Mutating a nanobody against a metal-sulfur cluster assembly factor

The target is a metal-sulfur cluster assembly factor: MSPSALTKENVEDALTLVFDPEIHVDIVTMGLIYGVEILENKNVKVTMTMTTVACPYAPQLLKDVEEAVKEAGAHEVEIDVVFDPPWKPTPELRAMLGV

The starting nanobody, numbered sequentially along its chain: QVQLQESGGGLVQAGGSLRLSCAASERLSRFLLMGWFRQGPGKEREFAAAINLRNGNTYYADSVKGRFTISRDNDKNTVYLQMNSLKPDDTAVYYCAAFRLVFLGEYDEDEENEYWGQGTQVTVSS

Backbone model:
């Protein structure tokens, strides 16, 4: 048993340290994370989207997500990239992010 | 029910300073983001400053960078906006806002995930 428990909150906090390479805002603040699920054997599933299907930084972003979640205590990380619903910030968040 | 209470607005001469406060009825760790939006006369509401309460990162509109500083006091459930070198263009109603982190699978139609204060007037005279 790990001294510090693998928790949904710890994964969320780790994900706030992963930044979108174009906008330079963390991917949680951007609303890119649709779900986090702790699985058996300390495996973690992250459901997320991208701002566009053609993002040239997607491979690096996904690697950063995997590494952050592993640093939070995960053994294996499954990342499910979805585009439904498509990413759409609220007007207030859009103003904050400059998008 | 989350409540946000702003204070600290008022009338100040150009070049002066004010500090706005926004006290939340819940601990700040329940929110992802808190910050300030403002609406000047005849203008649409615009972003001024925000802080991510999970990682501590701060964000500023270009128009206030270097003059405004957002901060927090977790023990008082309060976020502050220190406004220095104020200009007449900073005249606005300033609204505190707070945003919860809600994932799609956790969405509850009856639960609010964004909250707004009533606003506080800041008037900067020339």
């Amino acid at each position: 048993m790990s001294p510090s428990a693998l928790t949904k909150e710890n994964v969320e906090d780790a994900l706030t340290l992963v930044f979108d390479p174009e906008i330079h805002v963390d991917i949680v603040t951007m609303g890119l994370i649709y779900g986090v699920e702790i699985l058996e054997n300390k495996n973690v599933k992250v459901t997320m989207t991208m701002t566009t299907v053609a993002c040239p930084y997607a491979p690096q972003l996904l690697k950063d997500v995997e590494e952050a979640v592993k640093e939070a205590g995960a053994h294996e990380v499954e990342i499910d990239v979805v585009f439904d619903p498509p990413w759409k910030p609220t007007p207030e968040l859009r103003a904050m992010l400059g998008v | 029910q989350v409540q946000l209470q702003e204070s600290g607005g008022g009338l100040v001469q150009a070049g002066g300073s004010l500090r706005l406060s926004c006290a939340a009825s819940e601990r700040l760790s329940r929110f992802l983001l808190m910050g300030w939006f403002r609406q000047g006369p005849g203008k649409e509401r615009e972003f001024a400053a925000a802080i991510n309460l999970r990682n501590g990162n701060t964000y500023y509109a270009d128009s206030v960078k270097g003059r405004f500083t957002i901060s927090r006091d977790n023990d008082k459930n309060t976020v502050y906006l220190q406004m220095n070198s104020l200009k007449p263009d900073d005249t606005a109603v300033y609204y505190c806002a707070a945003f919860r982190l809600v994932f799609l699978g956790e969405y509850d139609e009856d639960e609010e995930n964004e909250y707004w204060g009533q606003g506080t007037q800041v008037t900067v005279s020339s």

All structures and binding outcomes here are computed predictions, and none comes from an experiment.

The first mutant is R54N/L101K/L104M; relative to the starting design, predicted binding deteriorates. In the starting binder, Arg54 of the CDR2 loop forms salt bridges with target Glu12 and Asp13. In CDR3, Leu101 rests against target Glu12 and Val28, and Leu104 against Tyr34 and Pro85. The mutant cannot be placed reliably, so the loss of arginine's charge is only one possible cause.

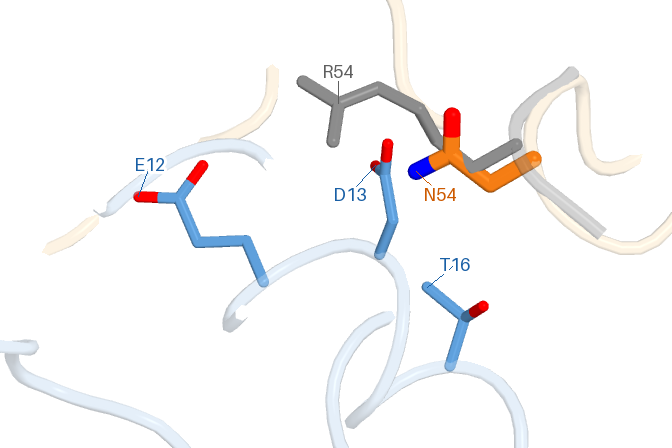
R54N beside target Glu12, Asp13 and Thr16, with the old side chain gray, the new one orange and target residues blue. Here and below, any dashes link polar atoms that lie close in one sampled model; only those that persist from model to model count as bonds in the text.

Our model estimates that L32P greatly diminishes binding. Binder Leu32, in CDR1, normally touches Val28 on a target helix, and no dependable complex emerges once it is replaced. Proline has less reach, restricts the backbone and lacks an amide hydrogen, so it may cost both a hydrophobic contact and the shape of the loop.

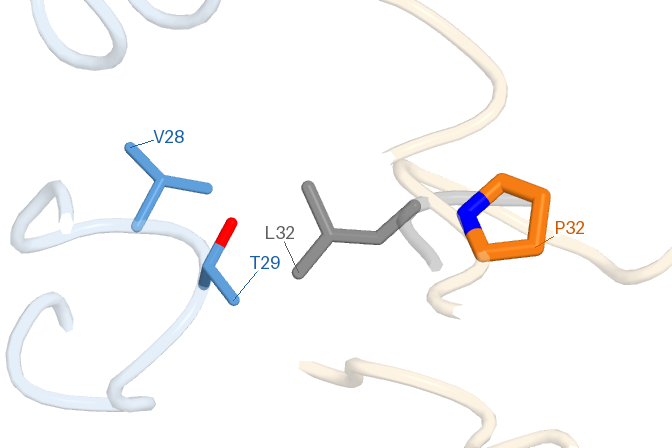
L32P beside target Val28 and Thr29.

The A50Q/R54N/L104I mutant's predicted affinity for the target falls steeply, and its position is uncertain. The small binder Ala50 lies against target Met96, where a longer, polar glutamine may fit poorly. Arg54's charge is removed again, and isoleucine adds a branch next to the backbone that hydrogen-bonds with target Tyr34. Any of these could contribute.

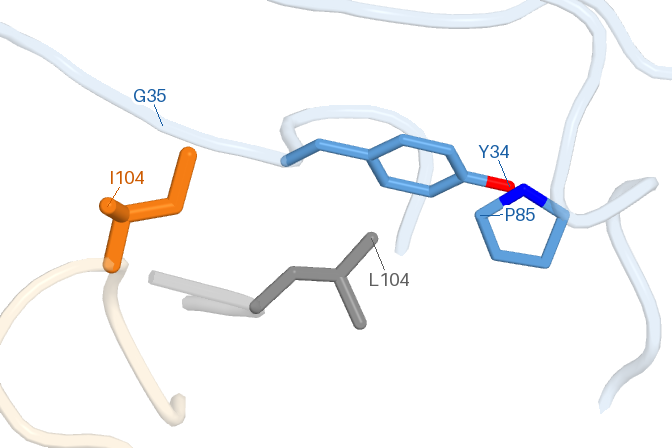
L104I laid onto the earlier design's pose, near target Tyr34, Gly35 and Pro85.

L32T/L101H/L104Y is expected to leave the binder gripping less tightly. The three binder leucines, which between them touch target Glu12, Val28, Tyr34 and Pro85, give way to more polar residues of different shapes. Poorer hydrophobic packing is plausible, but there is no trustworthy structure to check. The starting design remains the running best.

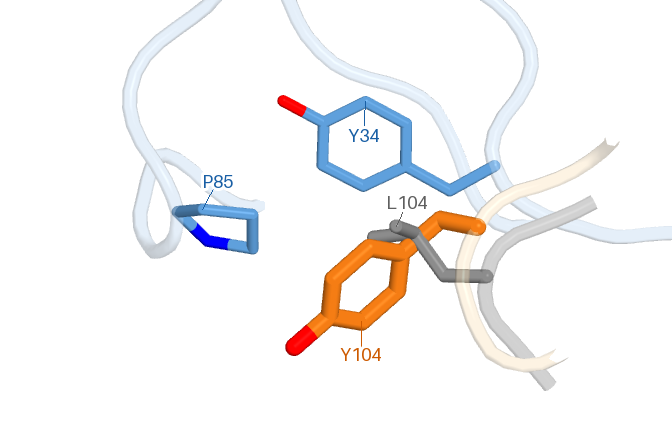
L104Y beside target Tyr34 and Pro85.

With F103L/L104E/G105L, the binder's modelled hold on the target tightens greatly. Binder Phe103 spreads across target Lys8, Glu12 and Ile33 through Val36, whereas Leu103 touches just Ile33 and Gly35. Glu104 keeps the backbone hydrogen bond to target Tyr34 and the contacts with Tyr34 and Pro85. Where Gly105 only grazes Tyr34, Leu105 makes its own backbone hydrogen bond to it and lies against both Tyr34 and target Thr47.

Target Tyr34 sits in a strand, and replacing a flexible glycine may help CDR3 pair with that strand, although this mutant cannot divide the credit among its mutations. All three are carried forward in the new running best.

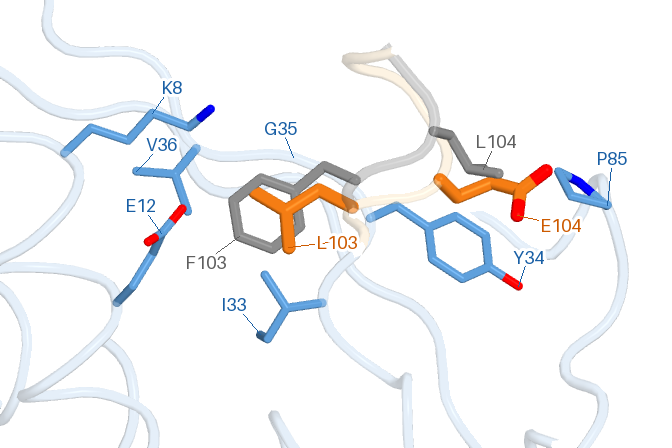
F103L and L104E among target Lys8, Glu12, Ile33 through Val36, and Pro85.

Next is L32F/L101N/L105I; relative to the running best, computed binding deteriorates sharply. Binder Leu32 and Leu101 both touch target Val28, and one becomes bulkier while the other turns polar. Isoleucine also reshapes the side chain facing target Tyr34 and Thr47. The new contacts cannot be established, so the cause stays open.

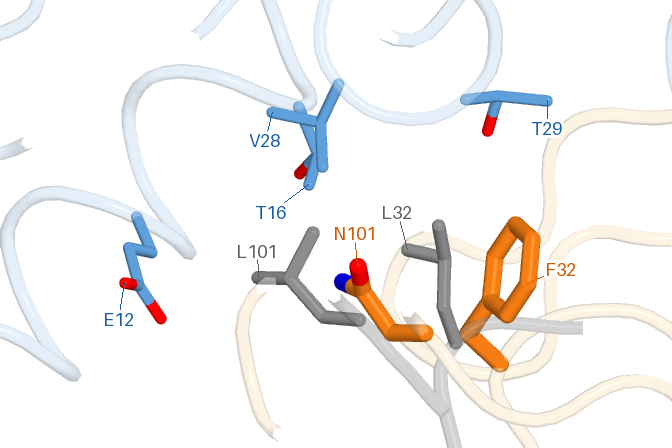
L32F and L101N near target Glu12, Thr16, Val28 and Thr29.

By our model's estimate, L103W/E104I/E106F diminishes binding. Binder Trp103 reaches more of the target than leucine does, adding Glu12, Tyr34 and Val36. Ile104 keeps the backbone bond to target Tyr34 but loses Pro85. Phe106 meets target Gly35 and Glu37 at the cost of Glu106's salt bridge with Lys8. Those losses may outweigh the added packing, or tryptophan may simply fit less comfortably.

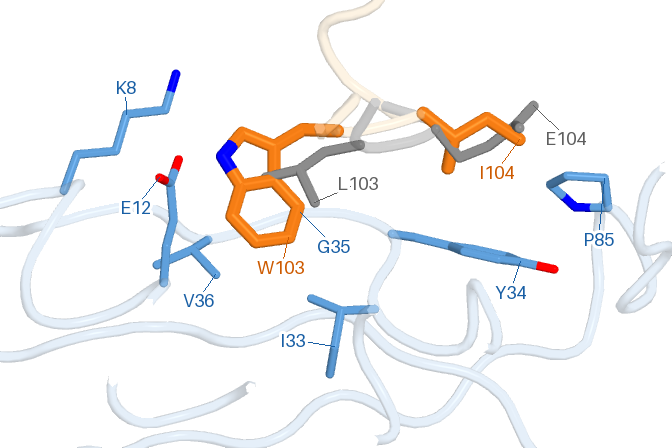
L103W and E104I among target Lys8, Glu12, Ile33 through Val36, and Pro85.

The L33Y/R54K/N55Y mutant's computed affinity drops a long way, with no convincing bound arrangement. In the running best, binder Leu33 touches target Thr29 and Glu92, and Asn55 hydrogen-bonds to target Asp26 and the backbone of Thr16. Lysine preserves the charge at 54, so suspicion falls on the tyrosines, which may crowd these sites and disrupt asparagine's bonds.

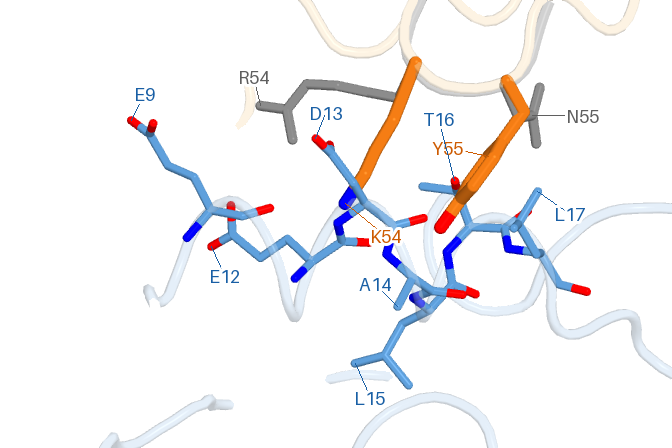
N55Y and R54K laid onto the earlier design's pose, near target Glu12, Asp13, Thr16 and Leu17.

L33V/L101A/L105Y is predicted to leave the binder far more loosely attached. Valine shortens the side chain facing target Thr29 and Glu92, alanine shortens the one facing Glu12 and Val28, and tyrosine enlarges the one against Tyr34 and Thr47. Gaps and crowding are both conceivable, but the complex is too uncertain to show either.

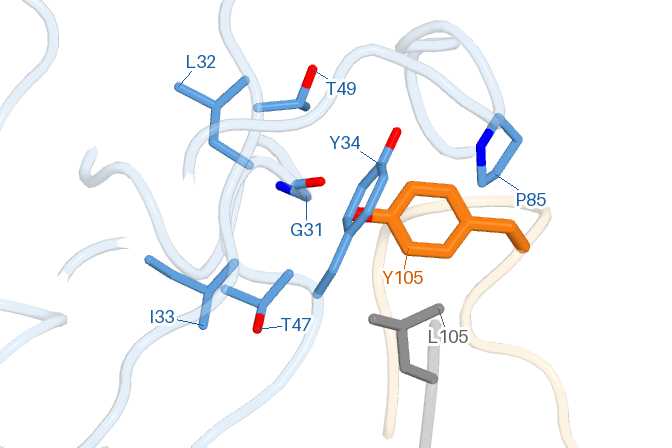
L105Y laid onto the earlier design's pose, near target Tyr34, Thr47, Thr49 and Pro85.

With N52L/R54N/Y107E, the predicted hold loosens severely, and the binder finds no clear placement. Leucine cannot reproduce the side-chain hydrogen bonding of binder Asn52, which engages target Asp26 and Thr29, and asparagine cannot replace Arg54's salt bridges. Tyr107 has no lasting target contact. The binder also becomes more negative, which may suit this acidic surface poorly.

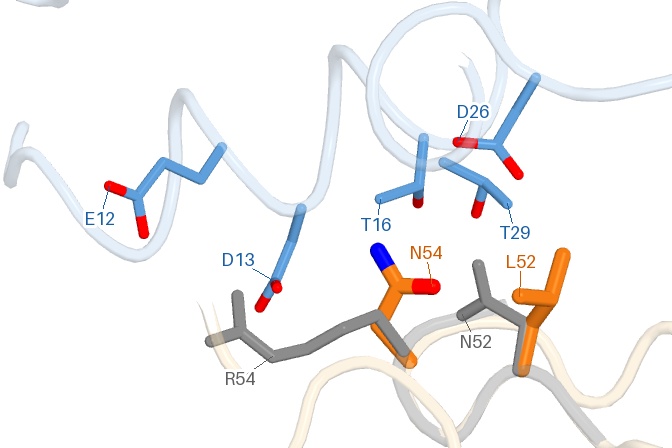
R54N and N52L laid onto the earlier design's pose, near target Glu12, Asp13, Thr16, Asp26 and Thr29.

For R54K/N57V/Y107R, predicted binding improves on the running best. Binder Lys54 keeps the salt bridge with target Asp13 and the contact with Thr16, giving up the bridge to Glu12. Val57 meets target Phe19 as asparagine does, but offers the ring a nonpolar surface, which may suit it better. Arg107 makes no persistent contact, though its charge could help at a distance, and binder Leu33 gains target Met96. The three mutations, their separate effects unknown, join the running best.

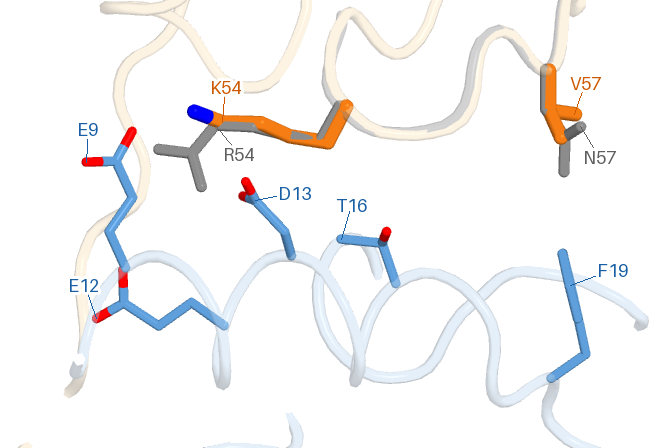
R54K and N57V near target Glu12, Asp13, Thr16 and Phe19.

Our model estimates that Y59S weakens binding. Binder Tyr59 covers target Val25 and Met96, while serine scarcely reaches Met96. Although binder Phe99 picks up target Pro91, Leu33 loses target Thr29, Phe47 loses Ala95, and Lys54 loses its salt bridge. The ring seems both to cover a hydrophobic patch and to help seat the rest of the binder.

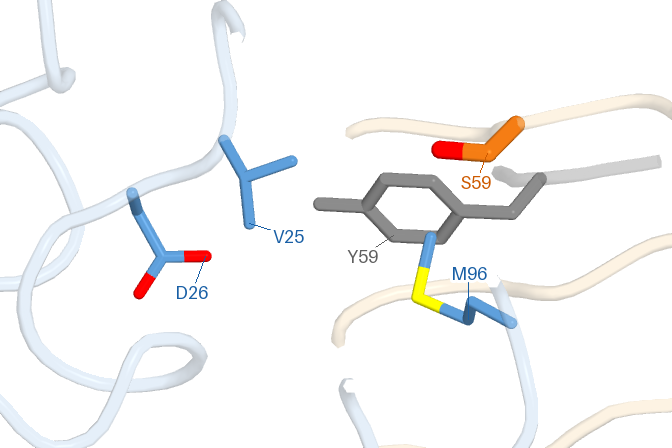
Y59S beside target Val25, Asp26 and Met96.

The Y59I/L103N/L105W mutant's modelled affinity decreases greatly, and the binder shifts on the target. Ile59 keeps target Met96 but not Val25. Asn103 trades contact with target Ile33 and Gly35 for hydrogen bonds to the backbone of Gly31 and Lys88. Trp105 still hydrogen-bonds to target Tyr34, but no longer backbone to backbone. New contacts around target Glu92 and Met96 apparently fail to offset those lost at Asp26, Val28 and Thr29.

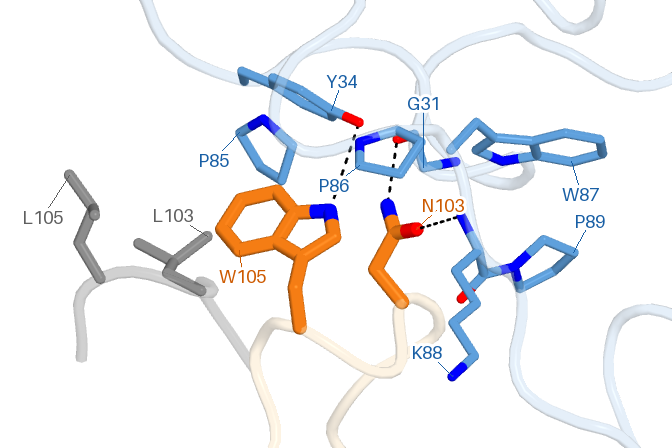
L103N and L105W near target Gly31, Tyr34, Pro85 and Lys88, with the old binder laid onto the new pose.

L101S is expected to leave the binder holding about as tightly, and it is not carried forward. Serine only brushes target Glu12 and Val28, against which leucine sits. Meanwhile binder Leu103 gains contact with Glu12, and Lys54 settles against target Asp13. These neighbours may compensate, or Leu101 may contribute little in the first place.

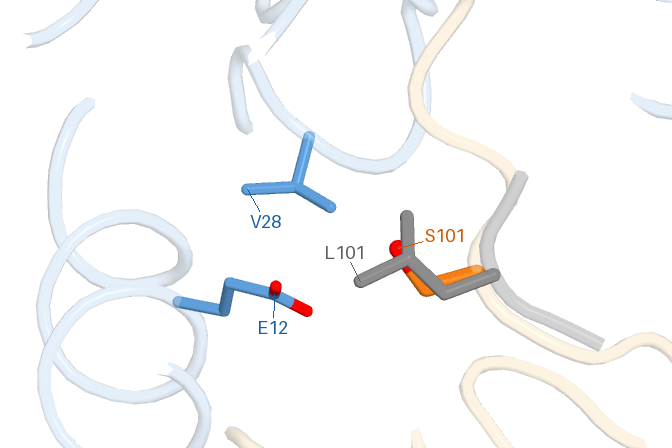
L101S beside target Glu12 and Val28.

With L103F, the computed hold loosens. Restoring the binder's original phenylalanine adds target Lys8, Glu12, Tyr34 and Val36 to leucine's contacts with Ile33 and Gly35. This single mutation isolates a preference for leucine that the contacts do not explain. Touching more of the target is no guarantee of a better fit.

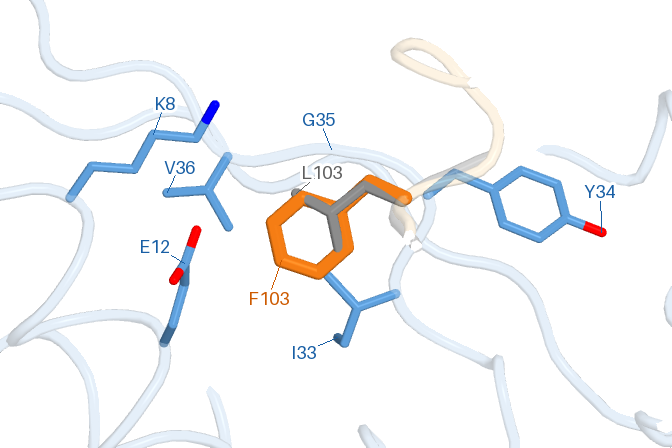
L103F among target Lys8, Glu12 and Ile33 through Val36.

For N52F/K54R/Y59V, predicted binding falls far below the running best, and no reliable complex forms. Phenylalanine removes binder Asn52's polar group from beside target Asp26 and Thr29, while valine offers Val25 and Met96 less surface than Tyr59. Arginine at 54 is accommodated in earlier designs, making the other two mutations likelier causes.

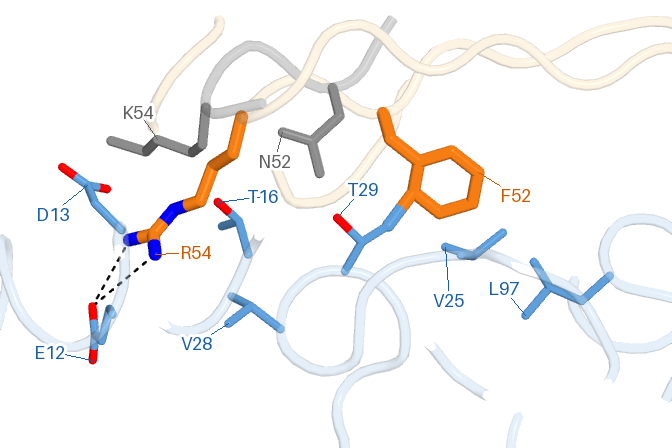
N52F and K54R near target Glu12, Asp13, Thr16, Val25 and Thr29.

The L101I mutant's predicted affinity increases, and it becomes the running best. Binder Ile101 touches the same target residues as leucine, Glu12 and Val28. Around it, Leu103 gains target Glu12 and Val36 and Lys54 settles against Asp13, while Leu105 loses Thr47. Serine brings some of the same adjustments without a benefit, so isoleucine may help by allowing them while keeping its own packing.

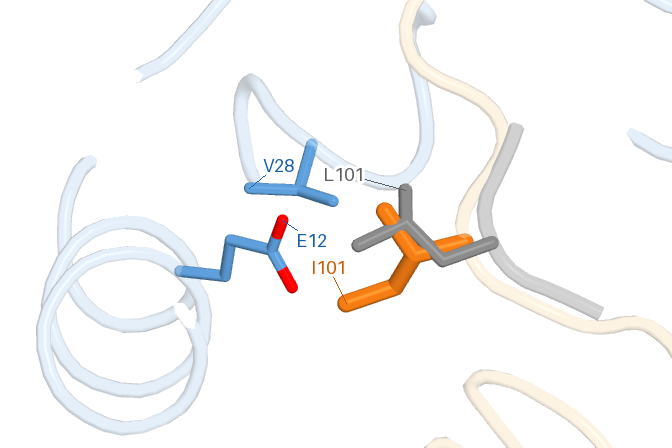
L101I beside target Glu12 and Val28.

L103F, now alongside Ile101, is predicted to leave the binder less tightly bound. Binder Leu103 already touches target Glu12 and Ile33 through Val36, so the ring adds only Lys8. Leu105 regains target Thr47, but Lys54 loses its packing against Asp13, and Glu106 moves off Gly35 and away from the like-charged Glu12. The larger ring may unsettle its neighbours, and leucine stays.

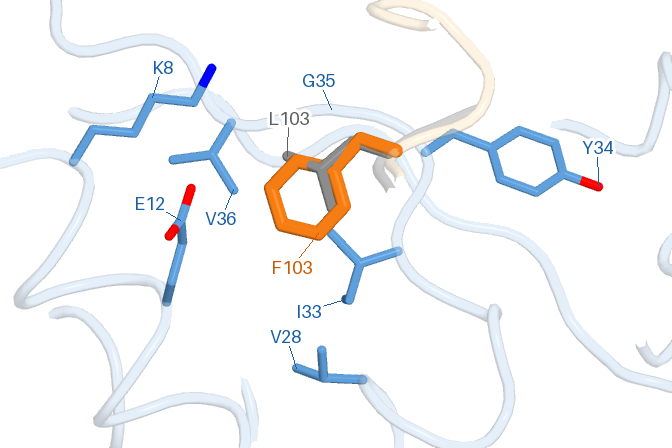
L103F among target Lys8, Glu12, Val28 and Ile33 through Val36.

The best design overall carries R54K/N57V/L101I/F103L/L104E/G105L/Y107R, has a confidently modelled interface and is predicted to bind far better than the start: QVQLQESGGGLVQAGGSLRLSCAASERLSRFLLMGWFRQGPGKEREFAAAINLKNGVTYYADSVKGRFTISRDNDKNTVYLQMNSLKPDDTAVYYCAAFRIVLELERDEDEENEYWGQGTQVTVSS

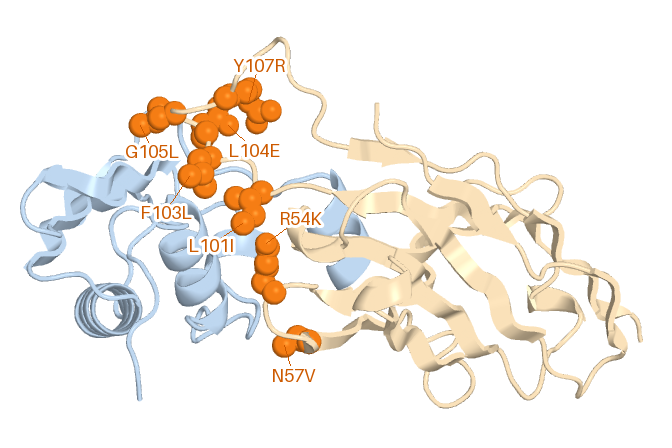
The final complex, with the target pale blue, the binder pale orange and side chains that differ from the start as orange spheres.

The predictions favor a binder whose CDR3 pairs with the target strand at Tyr34 through the backbones of positions 104 and 105, here glutamate and leucine. Beside them, Glu106 supplies a negative partner for target Lys8. Single mutations give the clearest side-chain preferences: leucine over phenylalanine at 103, isoleucine over leucine at 101, and tyrosine over serine at 59, against target Val25 and Met96.

In CDR2, the favored design has small hydrogen-bonding asparagines at 52 and 55 around target Asp26, a positive charge at 54 facing Asp13, and valine at 57 against Phe19. These preferences rest on combined mutations and are less certain. Hydrophobic binder residues support them, with Leu32 on target Val28, and Leu33, Phe37 and Phe47 on the helix bearing Ala95 and Met96.

The predictions argue against proline at binder position 32, serine at 59 and phenylalanine at 103. More tentatively, they discourage removing the charges at 54 and 106, replacing Asn52 or Asn55 with hydrophobic or aromatic residues, and placing large rings at 105.